Tuning a minibinder against a carbon storage regulator

The starting design is a 64-residue helical minibinder that rests its second and third helices against strands and loops of its target, the carbon storage regulator from Bacillales. Every structure and outcome here comes from computation, and none from experiment.

Target sequence: MLIIGREIGQAVIIGGNVKVTAIQFASKLKLAIEAPDDIPIDRVKPDVVKKLRKNYKIIGDTIQIGDSIKVTILQTETKSLRFAIDAPKEVAIYREELLENKASFNQQPAQIS

Starting binder: SRRRREIKRRFERLLRREEERIRGMSGREGNRFVVDLYRRNFKDEEFDDDLFIELYIFFLREFR

The predicted pose of the binder on its target:
Amino acid sequence: MLIIGREIGQAVIIGGNVKVTAIQFASKLKLAIEAPDDIPIDRVKPDVVKKLRKNYKIIGDTIQIGDSIKVTILQTETKSLRFAIDAPKEVAIYREELLENKASFNQQPAQIS
Amino acid sequence: SRRRREIKRRFERLLRREEERIRGMSGREGNRFVVDLYRRNFKDEEFDDDLFIELYIFFLREFR
Repeated sequence: MLIIGREIGQAVIIGGNVKVTAIQFASKLKLAIEAPDDIPIDRVKPDVVKKLRKNYKIIGDTIQIGDSIKVTILQTETKSLRFAIDAPKEVAIYREELLENKASFNQQPAQIS
Repeated sequence: SRRRREIKRRFERLLRREEERIRGMSGREGNRFVVDLYRRNFKDEEFDDDLFIELYIFFLREFR
């Protein structure tokens, strides 16, 4: 499991073809997810709590992307945002700004209340 | 569906007017901008989470 710091409007790229962006509407934090159309996106119960080493607040449900990728929004005691990303070791995970080429992604909306 | 397409076209036009300004925005500024733009222009519509997210992704893909 990888924990990455993000601010609203910032994204991570997962496996080269999935982009997850933190967004906010009013008081609700949401994820905007861009992925190939054939990859299912589902809400699942968060199970990341058992793996956490710090006092994080879990925001909403975990989003499962395909068979093996799970993303959860965490909030620190200082209200900073983190993504907890659970994925196989071979799946590359980068902050968006570290990639020189932005891949085009198909649109697949998802939400966390 | 015809209403949904009209909303998308109007939202795209509004974004294109601000394209240069948007390029200078931080992620937080962009988020506030998109939310404010949506709320000002579609306040009489019943809120549609799926539509809002779709419009936001269009903003991210085309202008960010």

On the binder's second helix, Arg28 shares a backbone hydrogen bond with target Ile8, and Asn31 bonds to the backbone of target Gln24. Binder Val35, Tyr38, Arg39, Phe47 and Phe52 gather around target Phe25. Along the third helix, Asp49 forms a salt bridge with target Lys30, while Ile53, Tyr56, Ile57 and Leu60 cover a surface that includes target Thr21, Ile23 and Ala32.

Each candidate swaps binder residues in the baseline, meaning the best design so far.

How does G24R alter the interaction between binder and target?

Result: The predicted interaction is essentially unaltered. Binder position 24 lies in a loop, where neither glycine nor the long, charged arginine keeps a hold on the target. The baseline stays.

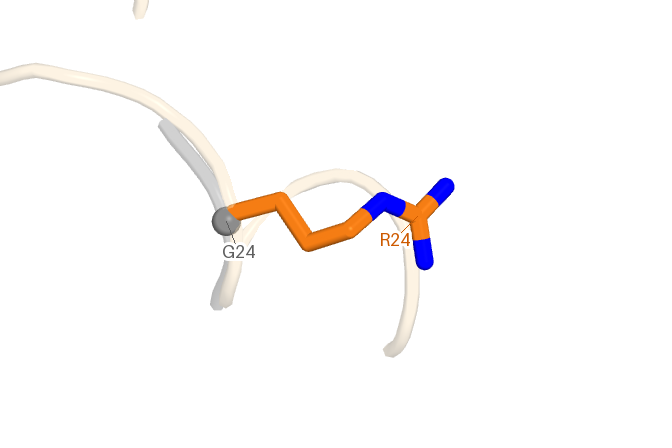
The G24R swap, with no target residue near enough to draw; close-ups show old side chains in gray, new ones in orange and target residues in blue. In every panel, a dashed line is a polar contact in that particular model; the description keeps to bonds found in a majority of the models.

Does E20R improve binding, or is it a liability?

Result: Neither; it is predicted to be neutral. The swap reverses a charge on the binder's first helix, but both side chains lack lasting contact with the target, which probably explains the indifference. Glu20 remains.

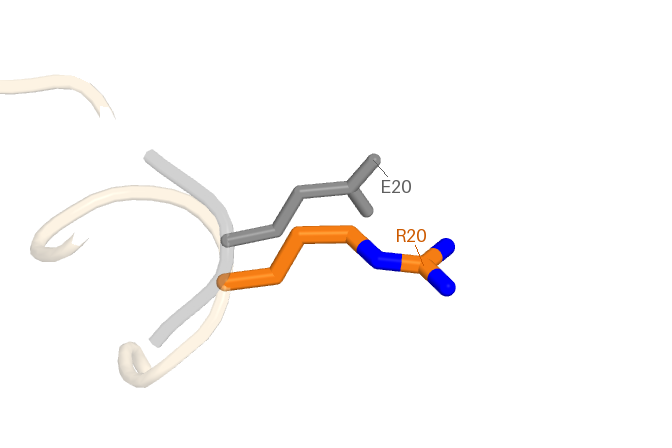
The E20R swap, with no target residue within drawing range.

Does R28V+D49P undermine what the baseline already does well?

Result: Yes, it is predicted to, and the binder's placement becomes uncertain. Binder Arg28 lies against target Ile8, and Asp49 pairs with target Lys30. Valine is much shorter than arginine, while proline removes a charge and can disturb a helix. Either could be responsible, and both are dropped.

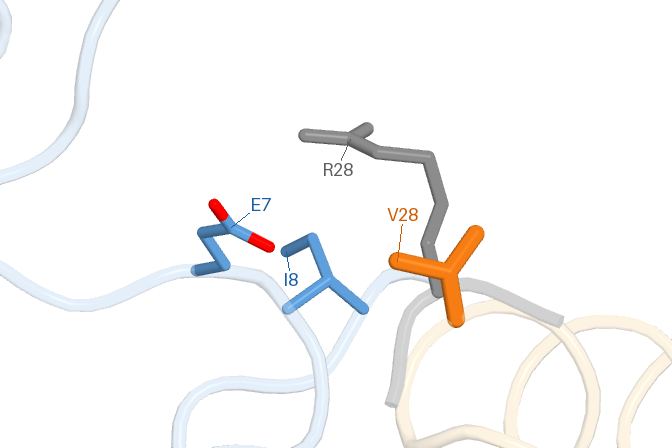
The R28V swap beside target Glu7 and Ile8.

Would R39G make the binder better?

Result: Probably not; it looks far worse, with no reliable bound arrangement. Binder Arg39 leans on target Phe25 from the second helix. Glycine removes that side chain and also makes the backbone more flexible, so the cost may come from loosening a helix that carries several contacts.

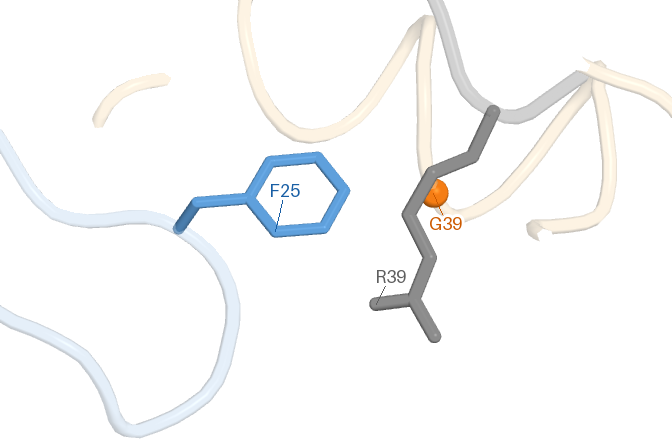
The R39G swap near target Phe25, overlaid on the baseline's pose.

What does R28W+R61Y do to the interaction?

Result: The modelled interaction is greatly diminished, and the binder has no settled position. Bulky rings replace two flexible, positive binder side chains: Arg28, against target Ile8, and Arg61, which only grazes target Glu34 and Phe105. Crowding or lost charge could matter, but the two swaps cannot be judged separately.

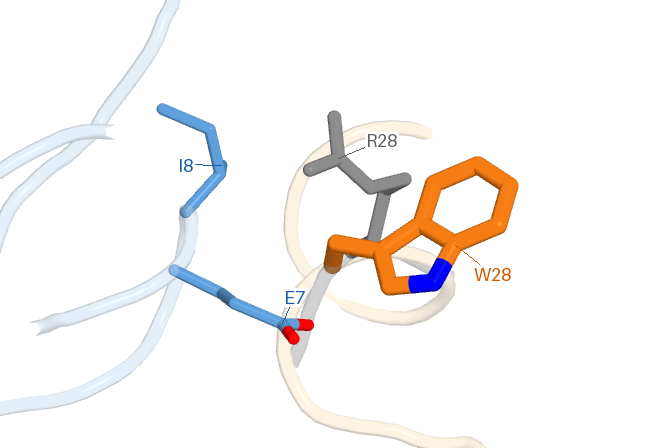
The R28W swap near target Glu7 and Ile8, overlaid on the baseline's pose.

Is Y38K+F47Y a help to binding or a liability?

Result: It is a large predicted liability, leaving the docking unresolved. Binder Tyr38, on the second helix, and Phe47, in the following loop, both touch target Phe25. Trading one ring for a charge and adding a hydroxyl to the other plausibly makes a poorer home for that greasy side chain.

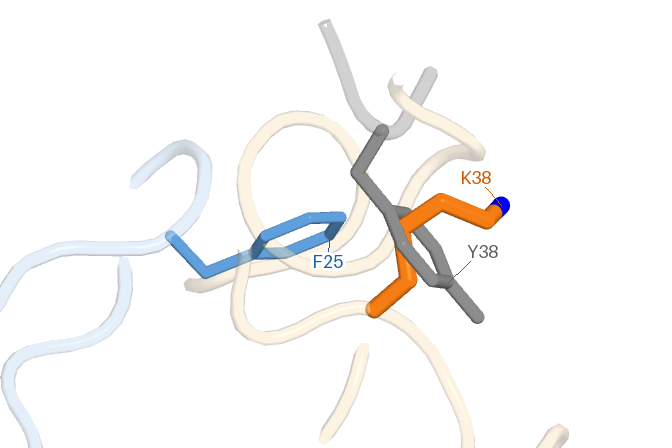
The Y38K swap near target Phe25, overlaid on the baseline's pose.

Does E54T undercut the baseline's strengths?

Result: No, it keeps pace in the prediction. On the binder's third helix, Glu54 only brushes target Gln107, and the smaller, uncharged threonine brushes Gln107 and Pro109. Binder Arg61 also settles against target Gln107, but these peripheral adjustments bring no clear gain, so Glu54 stays.

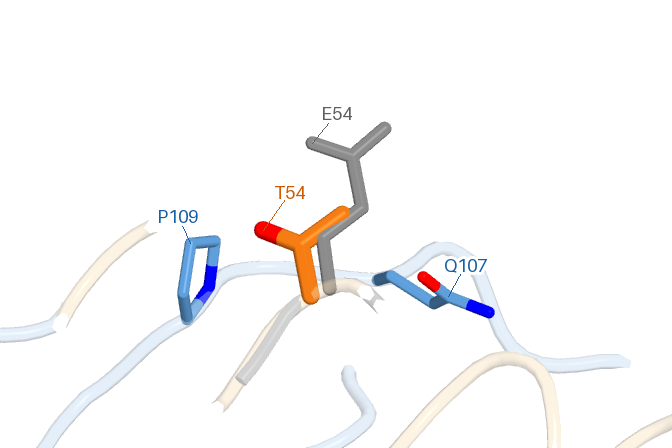
The E54T swap beside target Gln107 and Pro109.

Would the binder be better with R64D?

Result: Probably not; the prediction is far worse and gives no dependable pose. Arg64 is the binder's last residue and has no stable contact with the target, so the contacts don't explain this. A new negative charge at the chain's end may be unwelcome, though that is a guess.

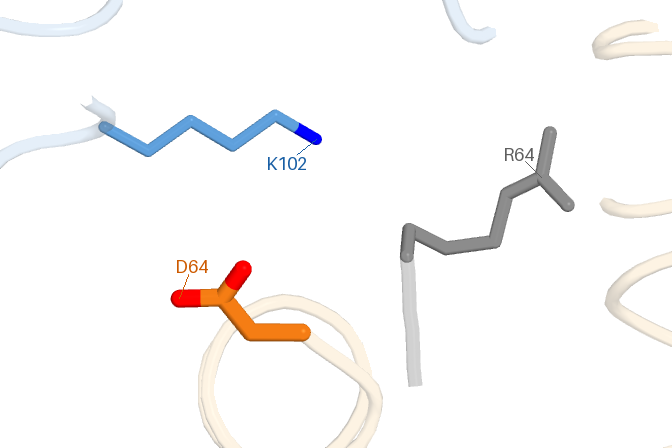
The R64D swap near target Lys102, overlaid on the baseline's pose.

How does L60K+R64Q change the interaction?

Result: The predicted interaction is enhanced, and this candidate becomes the baseline. On the binder's third helix, Leu60 rests against target Thr21. Lysine instead reaches a hydrogen bond with the backbone of target Gly9 and a salt bridge with target Glu96, while binder Gln64 just skims target Lys102.

Elsewhere, binder Asn31 and Phe52 gain contact with target Ile23, Asp49 nestles against target Lys30, and Arg39 leaves target Phe25. Lysine's charged tip, able to serve two polar partners, is the likelier source of the gain, but neither swap is tested alone.

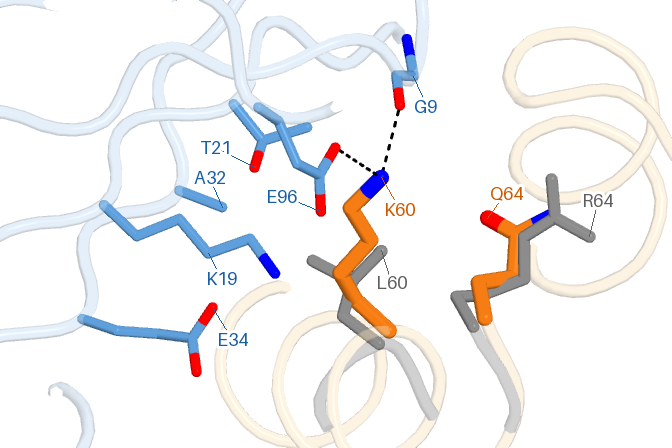
The L60K+R64Q swaps, with target Gly9, Lys19, Thr21, Ala32, Glu34 and Glu96.

Does V35Y improve binding or work against it?

Result: It is predicted to work heavily against it, and no convincing complex emerges. In this baseline, Val35 on the binder's second helix makes only glancing contact with target Gln24 and Phe25. Tyrosine is much larger, and the present arrangement may be unable to accommodate it.

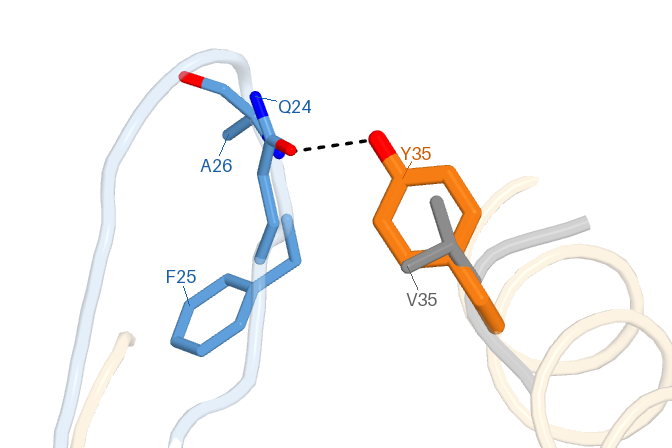
The V35Y swap beside target Gln24, Phe25 and Ala26.

Does D49L undermine what the baseline does well?

Result: Yes, severely, according to a prediction that can no longer place the binder with confidence. Binder Asp49 touches target Phe25 and forms a salt bridge with target Lys30. Leucine might suit the ring, but it offers the lysine no countercharge, which suggests that the acid matters here.

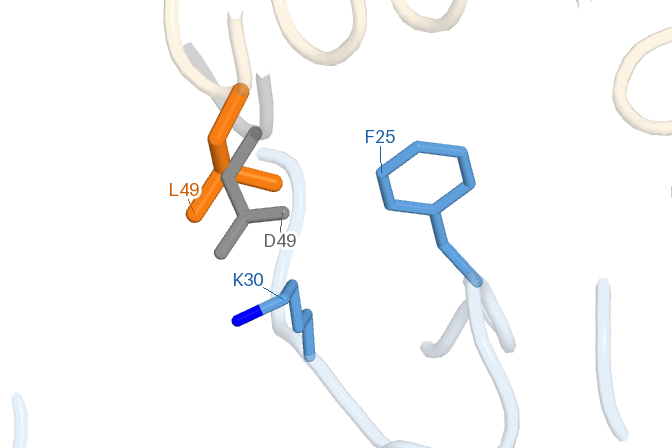
The D49L swap near target Phe25 and Lys30, overlaid on the baseline's pose.

Would E12D+K60N make a better binder?

Result: Probably not; it looks worse. Binder position 12, on the first helix, stays clear of the target with either acid. At position 60, the short, neutral asparagine gives up the bonds to target Gly9 and Glu96 and merely grazes target Lys19, Thr21 and Glu34.

Binder Asp49 and Ile53 pick up target Gln111, and Arg61 bonds to the backbone of target Phe105, without making up the difference. Losing lysine's reach and charge is the likely cause, although E12D could contribute.

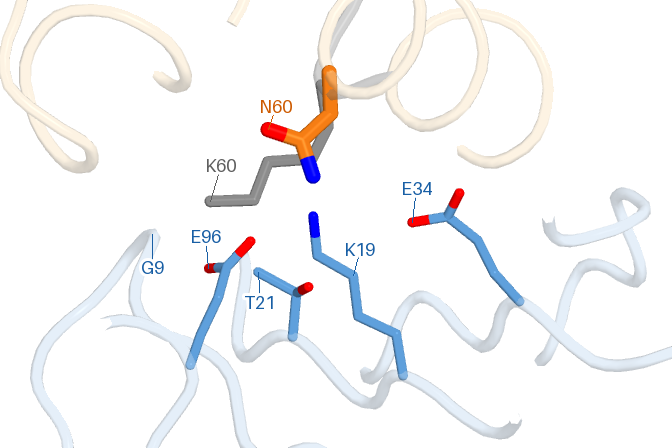
The K60N swap, with target Gly9, Lys19, Thr21, Glu34 and Glu96.

How is the interaction affected by D49V+R61N?

Result: It is sharply diminished in the prediction, with the binding geometry left in doubt. Valine removes binder Asp49's charge pairing with target Lys30, and asparagine shortens binder Arg61, which lies against target Gln107. The outcome echoes D49L and fits a need for the acid, though R61N may share the blame.

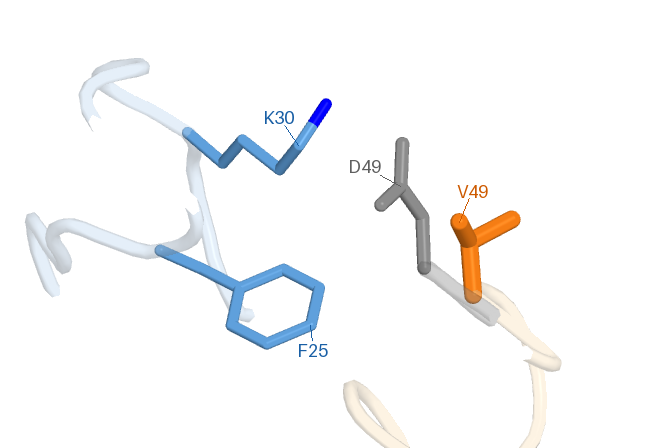
The D49V swap near target Phe25 and Lys30, overlaid on the baseline's pose.

Is F58Y an improvement or a liability?

Result: Neither; predicted binding is about the same. Phe58, on the binder's third helix, touches target Ile112. With the added hydroxyl, that contact lapses and the binder shifts, suggesting that the contact is dispensable. Phe58 is kept.

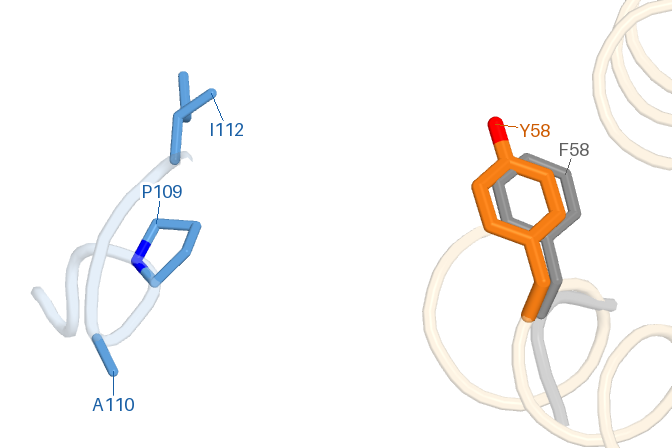
The F58Y swap beside target Pro109, Ala110 and Ile112.

Does F58H erode what the baseline does well?

Result: Yes, it is predicted to be far worse, with no trustworthy placement. Losing target Ile112 is an unlikely explanation, since tyrosine loses it harmlessly. Histidine is smaller and more polar than either, so binder position 58 may need a larger, greasier ring, perhaps to support the binder's own fold.

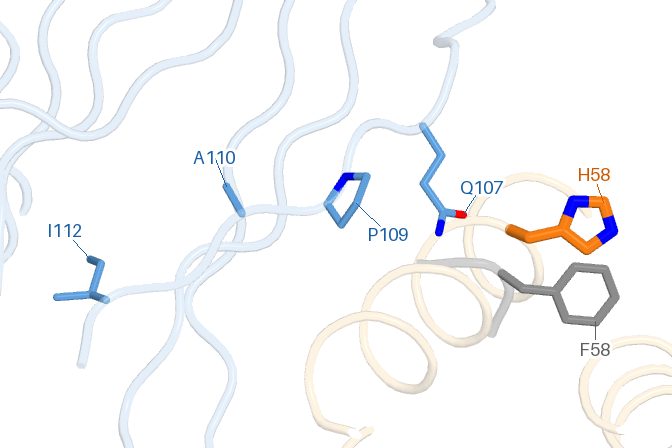
The F58H swap beside target Gln107, Pro109, Ala110 and Ile112.

Would K43P make the binder better?

Result: Probably, yes; the prediction improves and this becomes the baseline. Position 43 sits in the loop between the binder's second and third helices, and neither residue there engages the target, so direct contacts don't explain the gain. The pose does shift. Proline restricts the backbone and may steady the loop in a way that presents both helices better.

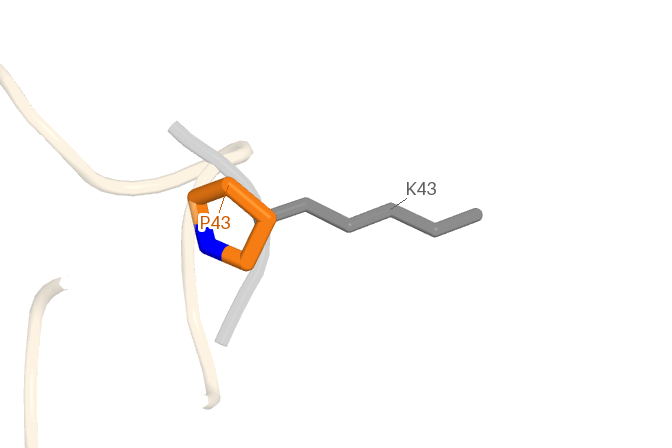
The K43P swap, with no target residue close enough to show.

How does V35Y alter the interaction now that the baseline carries Pro43?

Result: The predicted interaction is enhanced, and the swap is kept. Here binder Val35 rests against target Phe25, and tyrosine extends that contact to target Ala26. Binder Phe47 and Ile53 also gain contact with Phe25 as Tyr38 withdraws, and binder Asp49 switches its salt bridge from target Lys30 to Lys28.

The same swap fares far worse in the earlier baseline, which differs only by K43P. The shifted pose plausibly makes room for the larger ring.

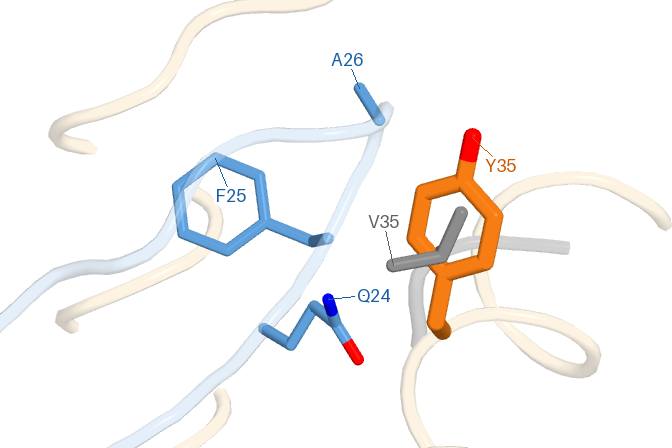
The V35Y swap in the Pro43 baseline, beside target Gln24, Phe25 and Ala26.

That candidate is the best overall. It carries V35Y+K43P+L60K+R64Q, has a confidently modelled interface, and is predicted to be far better than the start.

Final binder: SRRRREIKRRFERLLRREEERIRGMSGREGNRFVYDLYRRNFPDEEFDDDLFIELYIFFKREFQ

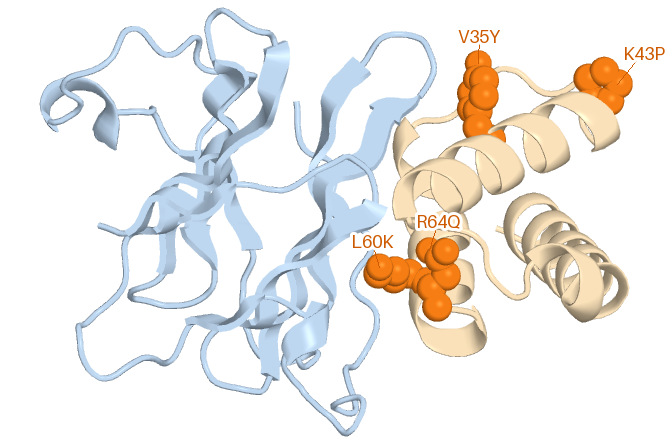
The final complex, with the target in pale blue, the binder in pale orange and side chains that differ from the start as orange spheres.

For this target, the predictions favor an aromatic and hydrophobic cradle around its Phe25, built from binder Tyr35, Phe47, Phe52 and Ile53, with Tyr35 paying off only alongside Pro43. Binder Tyr56 and Ile57 continue that cover across target Thr21, Ile23, Ala32 and Glu34.

Polar anchors flank this patch. Binder Arg28 and Asn31 bond to the target's backbone at Ile8 and Gln24. The predictions favor an acid at binder position 49, facing target Lys28 or Lys30, and a long, positive side chain at 60, reaching target Gly9 and Glu96.

They disfavor leucine at binder position 49, glycine at 39, histidine at 58 and aspartate at 64, as well as the paired swaps that replace Arg28 or make the rings near target Phe25 more polar. They also favor judging each swap in context, since a loop residue that stays off the target can change which side chain suits the interface.